Mutating a nanobody against a nucleotidyl transferase domain

The chemical problem at this site was to satisfy charged and greasy surfaces lying side by side. The target, a polymerase nucleotidyl transferase domain-containing protein from Planctomycetota, presented acidic side chains next to a phenylalanine, and arginines next to a hydrophobic helix. Every structure and binding outcome described here was computed, and none was measured.

Target sequence: MALVCRDAIRAKYPTARIVLYGSYARGQAGPESDLDLLVLLDEDVTPEKKRIIRDMLYDIGLAEDFVISVIIRSVEKWNSPISQAMLLYRIIQQEGIQVA

Starting nanobody: QVQLQESGGGLVQAGGSLRLSCAVSGSISDKYVMDWYRQAPGKQRELVASLASSRFTAYADSVKGRFTITRDNAKNTVYLQMNSLKPEDTAVYYCHALERRGTPNRPRQQYWGQGTQVTVSS

Folding the sequences together gives this model.
Amino acid sequence: MALVCRDAIRAKYPTARIVLYGSYARGQAGPESDLDLLVLLDEDVTPEKKRIIRDMLYDIGLAEDFVISVIIRSVEKWNSPISQAMLLYRIIQQEGIQVA
Amino acid sequence: QVQLQESGGGLVQAGGSLRLSCAVSGSISDKYVMDWYRQAPGKQRELVASLASSRFTAYADSVKGRFTITRDNAKNTVYLQMNSLKPEDTAVYYCHALERRGTPNRPRQQYWGQGTQVTVSS
């Protein structure tokens, strides 16, 4: 699933990096677990870009019977000291699976 | 309960080919998303190939163009054809199945094979 999402996003944002995290990355997904994705763009993240990516992932989730939860950040902001102090950053560093 | 059994691993020289098989107990219809993962010693597990029930296939960039995931529903088997193998492909390869739907009273099931070793020598 995560590779399918990556291909869809990269059709519009070719340099996008996708990280799978949460219960699916740990192999512990339950019946109500979201497929948790971090999307990193090499450009500024605008509300319109977020909407485009969220709509793509919503459509894939409907077609494949998954709930897809996405966090979208620019690479620049993700690598900032503020982001590196956040719990999410440490979760991604500990359990994230690069969808490379 | 679904059981997955991988086979076809082994030792191969760089540039060679292997086909991994994942035999599934029961029907593997479009009820499952089928994946291949791999894990090299001291490294994190990585997602290699995915076959969604809607005929979508996707691959990690490191194997794209060299690996092909396929499904044979009549044989209840998923394959990973691995061509142009590199030493970097050396890992234990795991078949993984994920149910597309759970219910409130039955969690969405995940199944893992035991793994098959692939060793690529230079």
């Amino acid at each position: 699933m995560a590779l399918v999402c990556r291909d869809a996003i990269r059709a519009k944002y070719p340099t996008a990096r996708i990280v799978l995290y949460g219960s699916y990355a740990r192999g512990q997904a339950g019946p109500e677990s979201d497929l948790d994705l971090l999307v990193l763009l090499d450009e500024d993240v605008t509300p319109e870009k977020k909407r485009i990516i969220r709509d793509m992932l919503y459509d894939i989730g409907l077609a494949e019977d998954f709930v897809i939860s996405v966090i979208i950040r620019s690479v620049e902001k993700w690598n900032s000291p503020i982001s590196q102090a956040m719990l999410l950053y440490r979760i991604i560093q500990q359990e994230g699976i690069q969808v490379a | 309960q679904v059981q997955l059994q991988e086979s076809g691993g082994g030792l191969v020289q760089a540039g060679g080919s292997l086909r991994l098989s994942c035999a599934v107990s029961g029907s593997i219809s479009d009820k499952y998303v089928m994946d291949w993962y791999r894990q090299a010693p001291g490294k994190q597990r990585e997602l290699v190939a995915s076959l969604a029930s809607s005929r979508f296939t996707a691959y990690a960039d490191s194997v794209k163009g060299r690996f092909t995931i396929t499904r044979d529903n009549a044989k209840n088997t998923v394959y990973l054809q691995m061509n142009s193998l590199k030493p970097e492909d050396t890992a234990v390869y795991y078949c993984h199945a994920l149910e597309r739907r759970g219910t409130p009273n039955r969690p969405r099931q995940q199944y893992w094979g035991q793994g098959t070793q692939v060793t690529v020598s230079s």

Numbering ran sequentially along each chain, without an antibody scheme, and "position" always meant the binder. In the starting model, CDR2 and the nearby framework covered the target's N-terminus, while CDR3 lay over target Y24, P31 and the stretch from E64 to F66. Each mutant was built on the best design so far, called the reference, and compared with it.

1. The first mutant changed S to Y at position 54 in CDR2 and L to F at position 98 in CDR3. The serine had hydrogen-bonded to target E64, and the leucine had packed against target Y24 and F66. It ranked lower and was dropped. No reliable binding geometry emerged, so crowding by the larger rings was only a possibility.

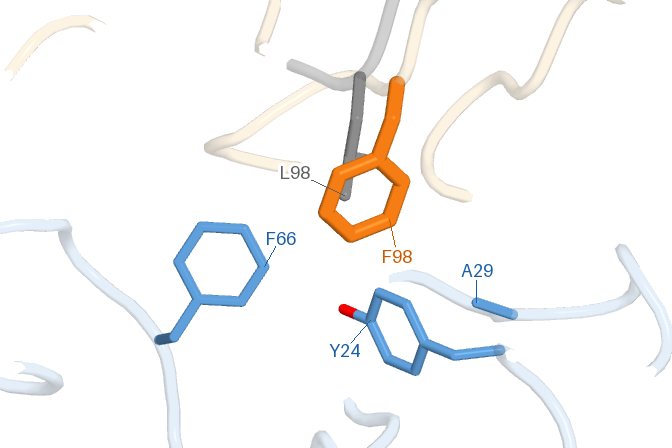
L to F at position 98 near target Y24, A29 and F66, with the old side chain gray, the new one orange and the target blue. The close-ups each come from a single predicted structure, whose polar contacts are dashed; some don't hold up in repeat predictions, and the text doesn't count them.

2. Three CDR3 mutations came together: R to K at position 100, R to Y at 101 and P to R at 107. Both arginines had formed salt bridges to target D65, R100 also reached target E64, and the proline rested on target P31. Predicted binding was sharply reduced, and the starting design stayed. The mutant could not be placed confidently, leaving the cause unresolved.

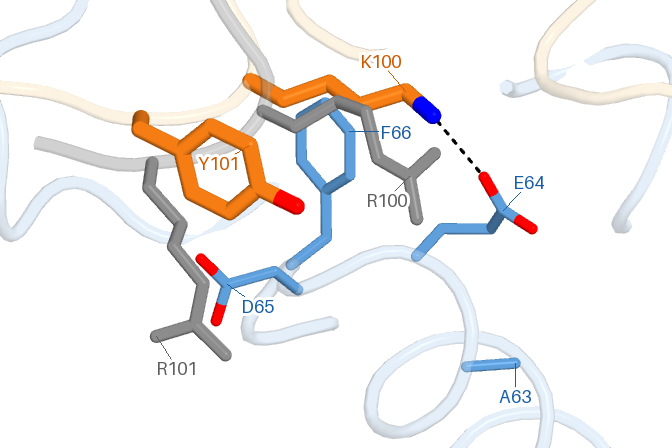
R to K at position 100 and R to Y at 101, with target A63 through F66.

3. From the same contacts, the next mutant changed R to T at position 100 and P to L at 107, adding Q to Y at 109, which had lacked a steady partner. It outperformed the start in silico and became the reference. T100 packed on target F66, while L107 and Y109 both met target P31. The binder's D35 also gained a hydrogen bond to the target M1 backbone. New packing may have outweighed the lost salt bridges.

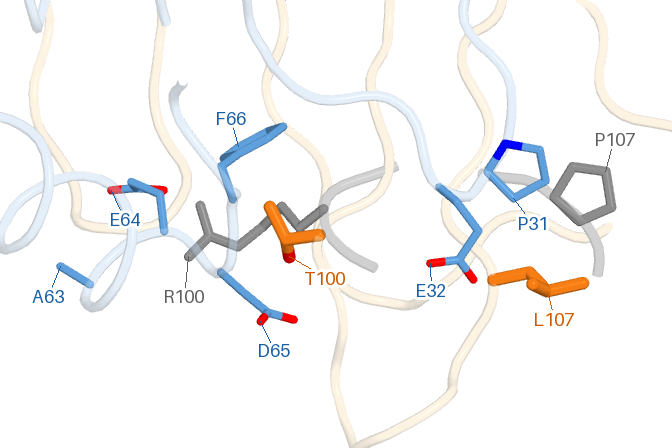
R to T at position 100 and P to L at 107, with target P31, E32 and E64 through F66.

4. Y to F at position 59 in CDR2 accompanied L back to P at 107. The tyrosine's backbone had bonded to target R6, and the leucine had covered target P31. The modelled interaction got stronger, and both mutations were kept. Both contacts persisted, and the binder's Q110 settled against target G27. Proline may have stiffened the loop, although its contribution was not isolated.

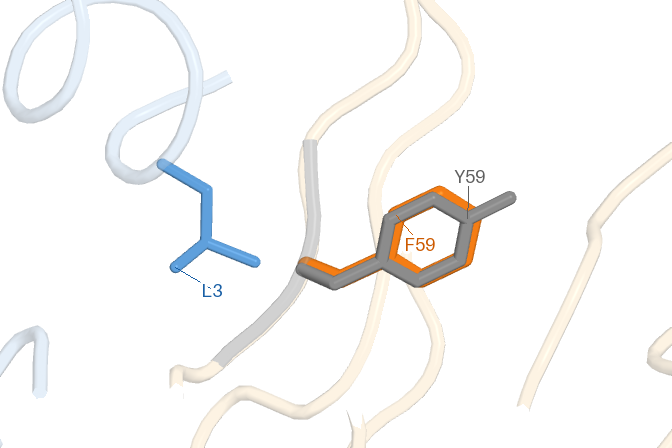
Y to F at position 59, beside target L3.

5. S to T at position 50 in CDR2 was paired with Y to D at 109. The serine had bonded to the target M1 backbone and touched target L3, while the tyrosine lay on target P31. This mutant underperformed in silico and was discarded. Threonine preserved the serine's contacts, but aspartate found no steady partner, making lost ring packing a plausible cost.

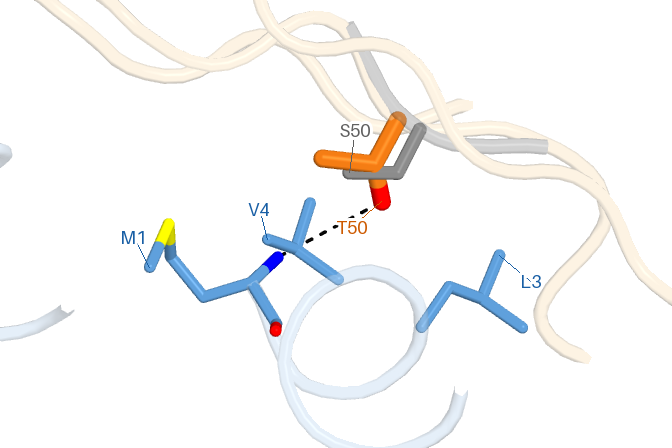
S to T at position 50, with target M1, L3 and V4.

6. That serine was changed again, S to Q at position 50, alongside L to F at 98, which sat against target Y24 and F66. Predicted binding was reduced, so the reference stood. Glutamine bonded to the target backbone from M1 to V4, and phenylalanine kept the leucine's partners. However, the binder's D35 lost target M1 and its R108 left target F66, suggesting that added bulk disturbed neighbors.

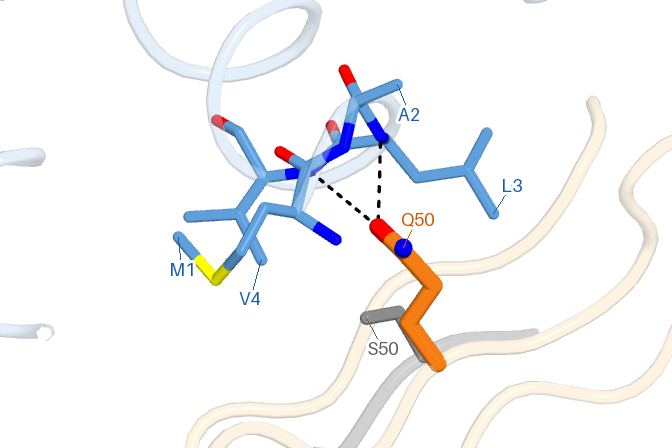
S to Q at position 50, with target M1 through V4.

7. Next came S to Y at position 54 with R to T at 108 in CDR3. The serine had held target E64 through both backbone and side chain. The arginine had bonded to the backbone of target S33 and D65 and packed on target F66. The pair ranked lower and was set aside. Tyrosine made no lasting contact, and threonine offered only a backbone bond to target P31, so two anchors appeared weakened.

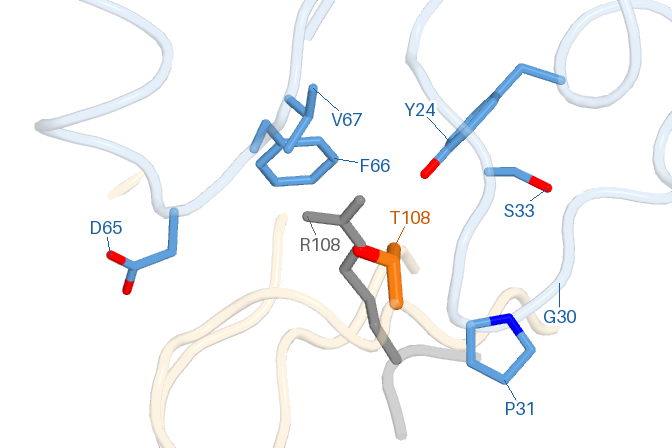
R to T at position 108, with target P31, S33, D65 and F66.

8. R to Y at position 108 and Y to D at 109 replaced the same arginine and the ring resting on target P31. The modelled interaction got weaker, and neither mutation was retained. Y108 packed on target F66 and bonded to the target V67 backbone, but D109 again had no stable contact. An acid probably made a poor substitute for a ring beside proline.

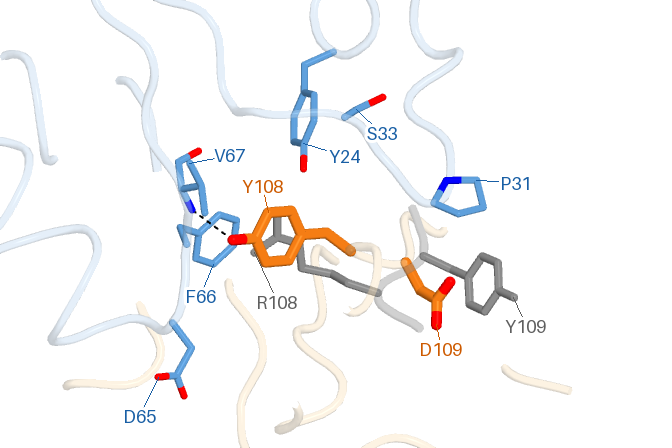
R to Y at position 108 and Y to D at 109, with target Y24, P31, D65, F66 and V67.

9. F to L at position 56 in CDR2 joined T to S at 100. The phenylalanine had no consistent contact in this reference, and the threonine packed on target F66. Predicted binding improved, giving a new reference. Leucine was equally unengaged, and serine only grazed target E64 and D65. The contacts did not explain the gain.

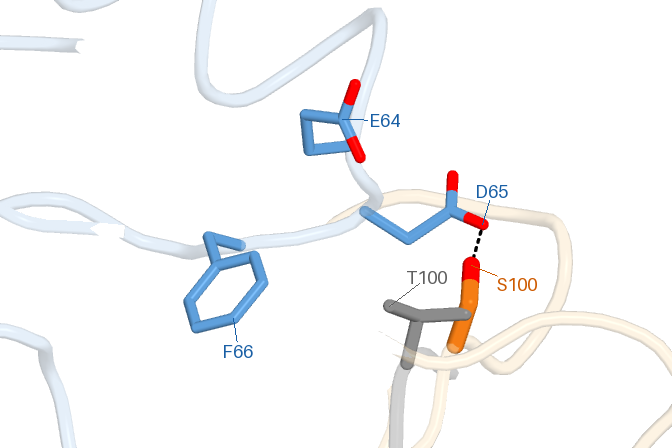
T to S at position 100, with target E64, D65 and F66.

10. This mutant combined A to L at position 52 and T to P at 57, both in CDR2, with R to I at 108. The alanine had brushed target V4 and E64, and the threonine target D7. The arginine had engaged target D65 and F66. Predicted binding was essentially unchanged, and the reference stayed. L52 packed on target M1, V4 and E64, P57 had no steady contact, and I108 lay against target Y24 and F66. Extra packing perhaps balanced lost hydrogen bonds.

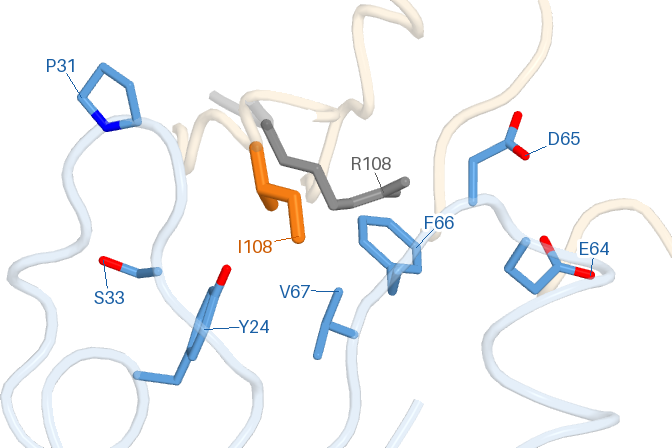
R to I at position 108, with target Y24, D65 and F66.

11. Within CDR3, L to I at position 98 came with P to G at 104. The leucine had touched target Y24 and F66, while the proline had no regular partner. The mutant ranked higher and was carried forward. Isoleucine kept both aromatic partners, and glycine added none. Side-chain shape or loop flexibility might have helped, but the contacts gave no clear answer.

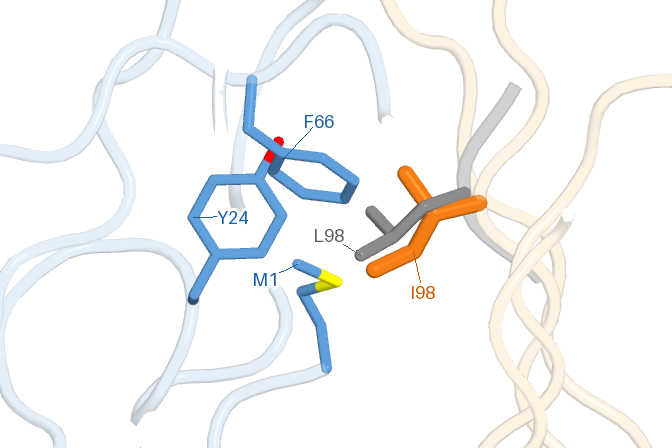
L to I at position 98, with target M1, Y24 and F66.

12. S to I at position 54 was tried with R to F at 108. The serine still held target E64, and the arginine now bonded to target Y24, P31, S33 and D65 while packing on target F66. Modelled binding became much weaker, and the mutant was rejected. Isoleucine merely packed on target E64, and phenylalanine on target D65 and F66. Losing hydrogen bonds at both places probably mattered.

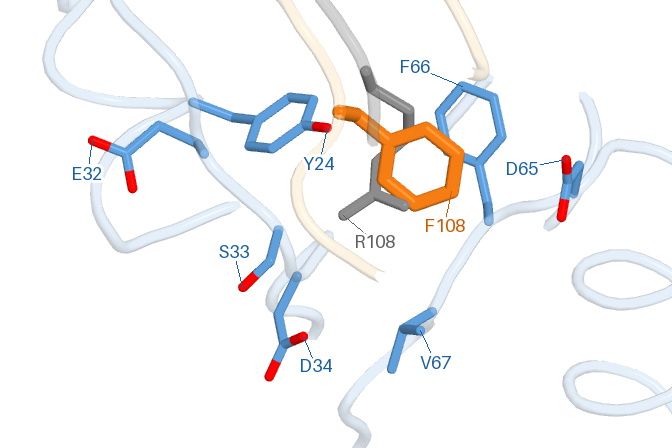
R to F at position 108, with target Y24, S33, D65 and F66.

13. I to V at position 98 and R to L at 108 altered the residue against target Y24 and F66 and that same well-connected arginine. This mutant outperformed the reference in silico and replaced it. Valine kept target F66. Leucine packed on target D65 and F66 and retained the backbone bond to target P31, while the binder's Q110 gained a hydrogen bond to target Y24. Aliphatic packing, with a neighbor taking over a polar contact, apparently sufficed.

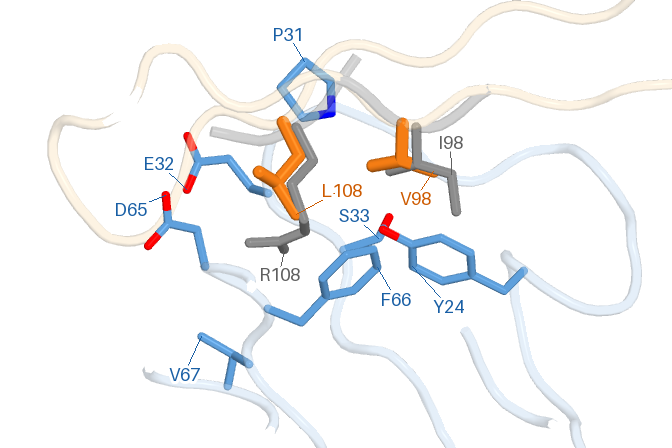
R to L at position 108 and I to V at 98, with target Y24, P31, D65 and F66.

14. P to E at position 107 and L to Y at 108 changed the pair lying across target P31, D65 and F66. Predicted binding fell steeply, and both were discarded. Tyrosine added hydrogen bonds to the target backbone from D65 to V67, but glutamate scarcely reached target P31, and the binder's R106 lost target E32. A new negative charge near that acidic loop may have been costly.

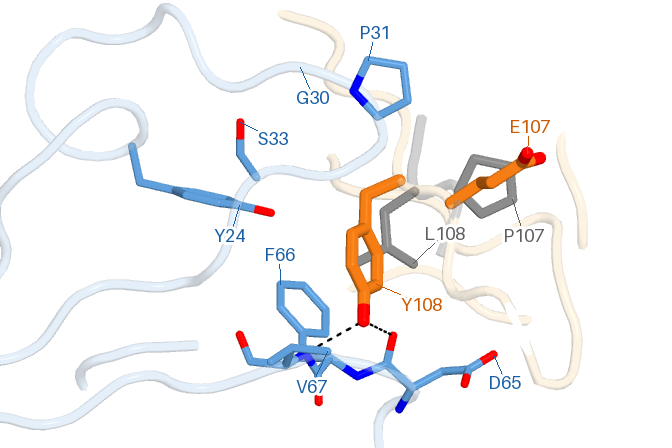
L to Y at position 108 and P to E at 107, with target P31 and D65 through V67.

15. S to Y at position 100 went with N to R at 105 in CDR3. The serine by now hydrogen-bonded to target D65, and the asparagine packed on target V67. The mutant ranked far lower and was not kept. Tyrosine touched target D65 without the bond, arginine only skimmed the surface, and the binder's Q110 lost target Y24. The larger residues may have shifted the loop.

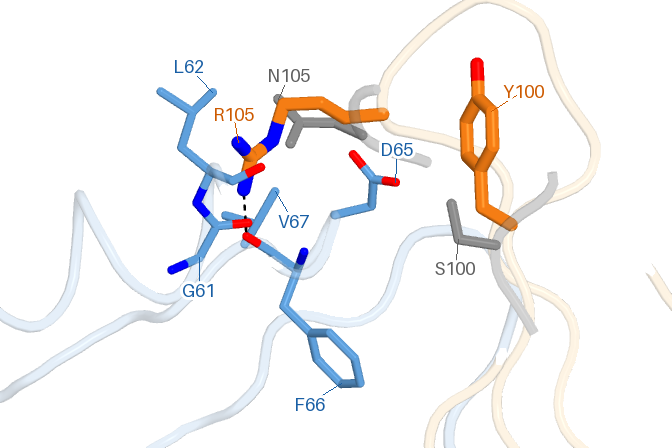
N to R at position 105 and S to Y at 100, with target D65, F66 and V67.

16. D to T at position 35 in CDR1 was combined with G to S at 102 in CDR3. The aspartate had bonded to the target M1 backbone, and the glycine had lightly touched target D65. The modelled interaction weakened greatly, leaving the reference in place. Threonine hardly met target M1, serine had no steady partner, and the binder's R106 lost its salt bridge to target D34. A carboxylate likely suited the target's amino terminus better.

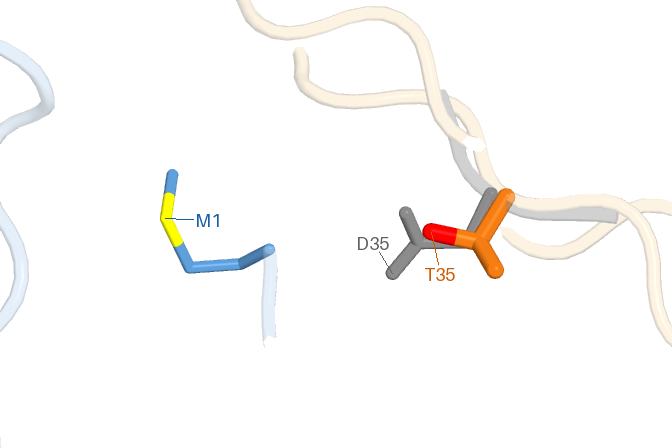
D to T at position 35, beside target M1.

17. V to W at position 33 in CDR1 accompanied P to I at 107. The valine had packed on target M1 and F66, and the proline on target P31. The mutant underperformed in silico and was dropped. Both replacements kept those partners, but the binder's V98 lost target F66, possibly displaced by the large indole.

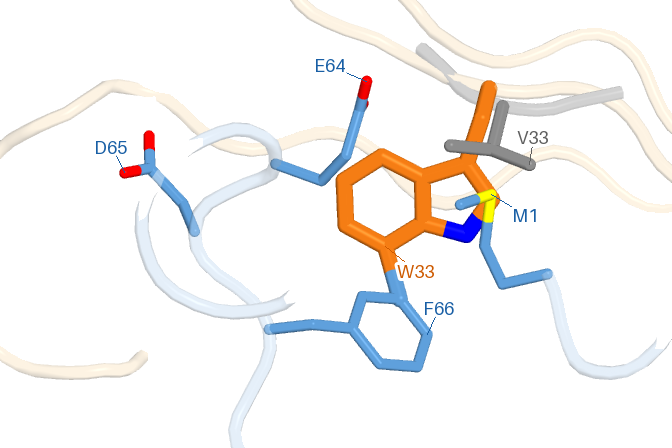
V to W at position 33, with target M1, E64, D65 and F66.

18. S to K at position 54 and P to G at 107 replaced the residues holding target E64 and P31. Predicted binding was greatly reduced, and the reference remained. Despite its complementary charge, lysine made only glancing contact with target E64, as did glycine with target P31 and E32. Short hydrogen bonds and ring packing had seemingly been traded for flexibility.

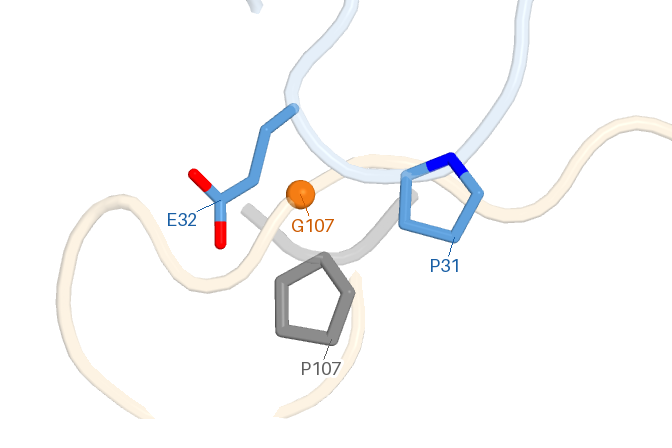
P to G at position 107, with target P31 and E32.

19. S to L at position 50 and S to P at 100 removed hydrogen-bonding partners of target M1 and D65. This mutant ranked far below the reference and was discarded. It yielded no trustworthy arrangement on the target, so the missing hydroxyls were only a suspected cause.

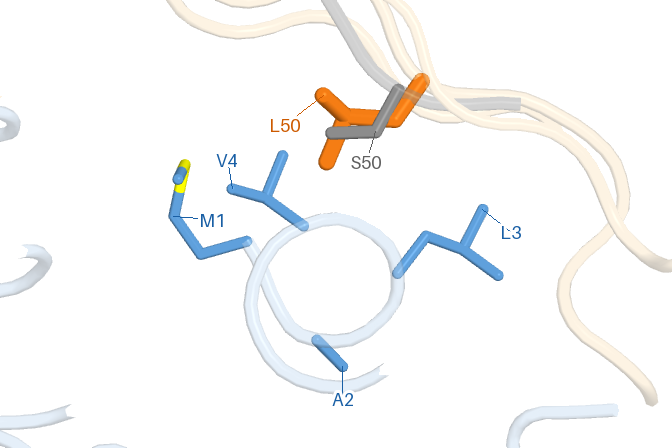
S to L at position 50, with target M1 through V4.

The best design was mutant 13, which ranked far above the start and had a confidently predicted interface. It carried L56, F59, V98, S100, G104, L108 and Y109, with the original P107 restored.

Final nanobody: QVQLQESGGGLVQAGGSLRLSCAVSGSISDKYVMDWYRQAPGKQRELVASLASSRLTAFADSVKGRFTITRDNAKNTVYLQMNSLKPEDTAVYYCHAVESRGTGNRPLYQYWGQGTQVTVSS

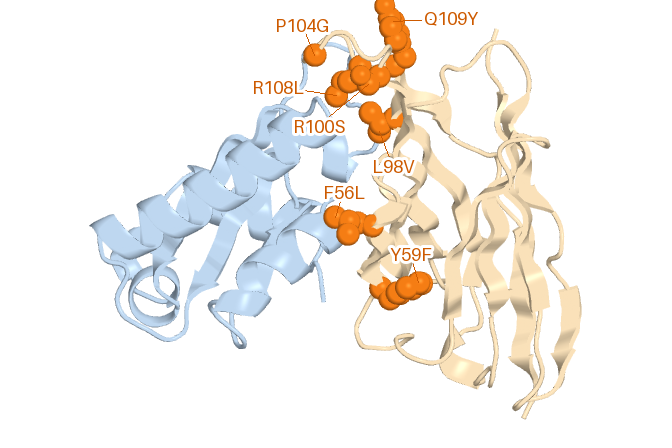
The final complex, with the target pale blue, the binder pale orange and side chains differing from the start as orange spheres.

Because mutations always came in groups, the preferences at single positions remained inferences. The predictions favored small polar residues at the hydrogen-bonding sites: the binder's D35 and S50 at target M1, its S53 and S54 at target E64, and its S100 at target D65. Around target F66 they favored modest aliphatic side chains, the binder's V33, V98 and L108. Proline at position 107 suited target P31, and the binder's Q110 supplied a hydrogen bond to target Y24.

Contacts never mutated also carried the modelled interface. The binder's L47 and A58 covered target L3, its D61 paired with target R6 and R10, and its K31 and R106 formed salt bridges to target D65 and D34, respectively.

The predictions argued against enlarging the serines at positions 50 and 54, placing aromatic rings at 33, 98, 100 or 108, and introducing acids at 107 or 109. Overall, they favored compact side chains that left neighboring contacts intact, even over larger ones that made more hydrogen bonds of their own.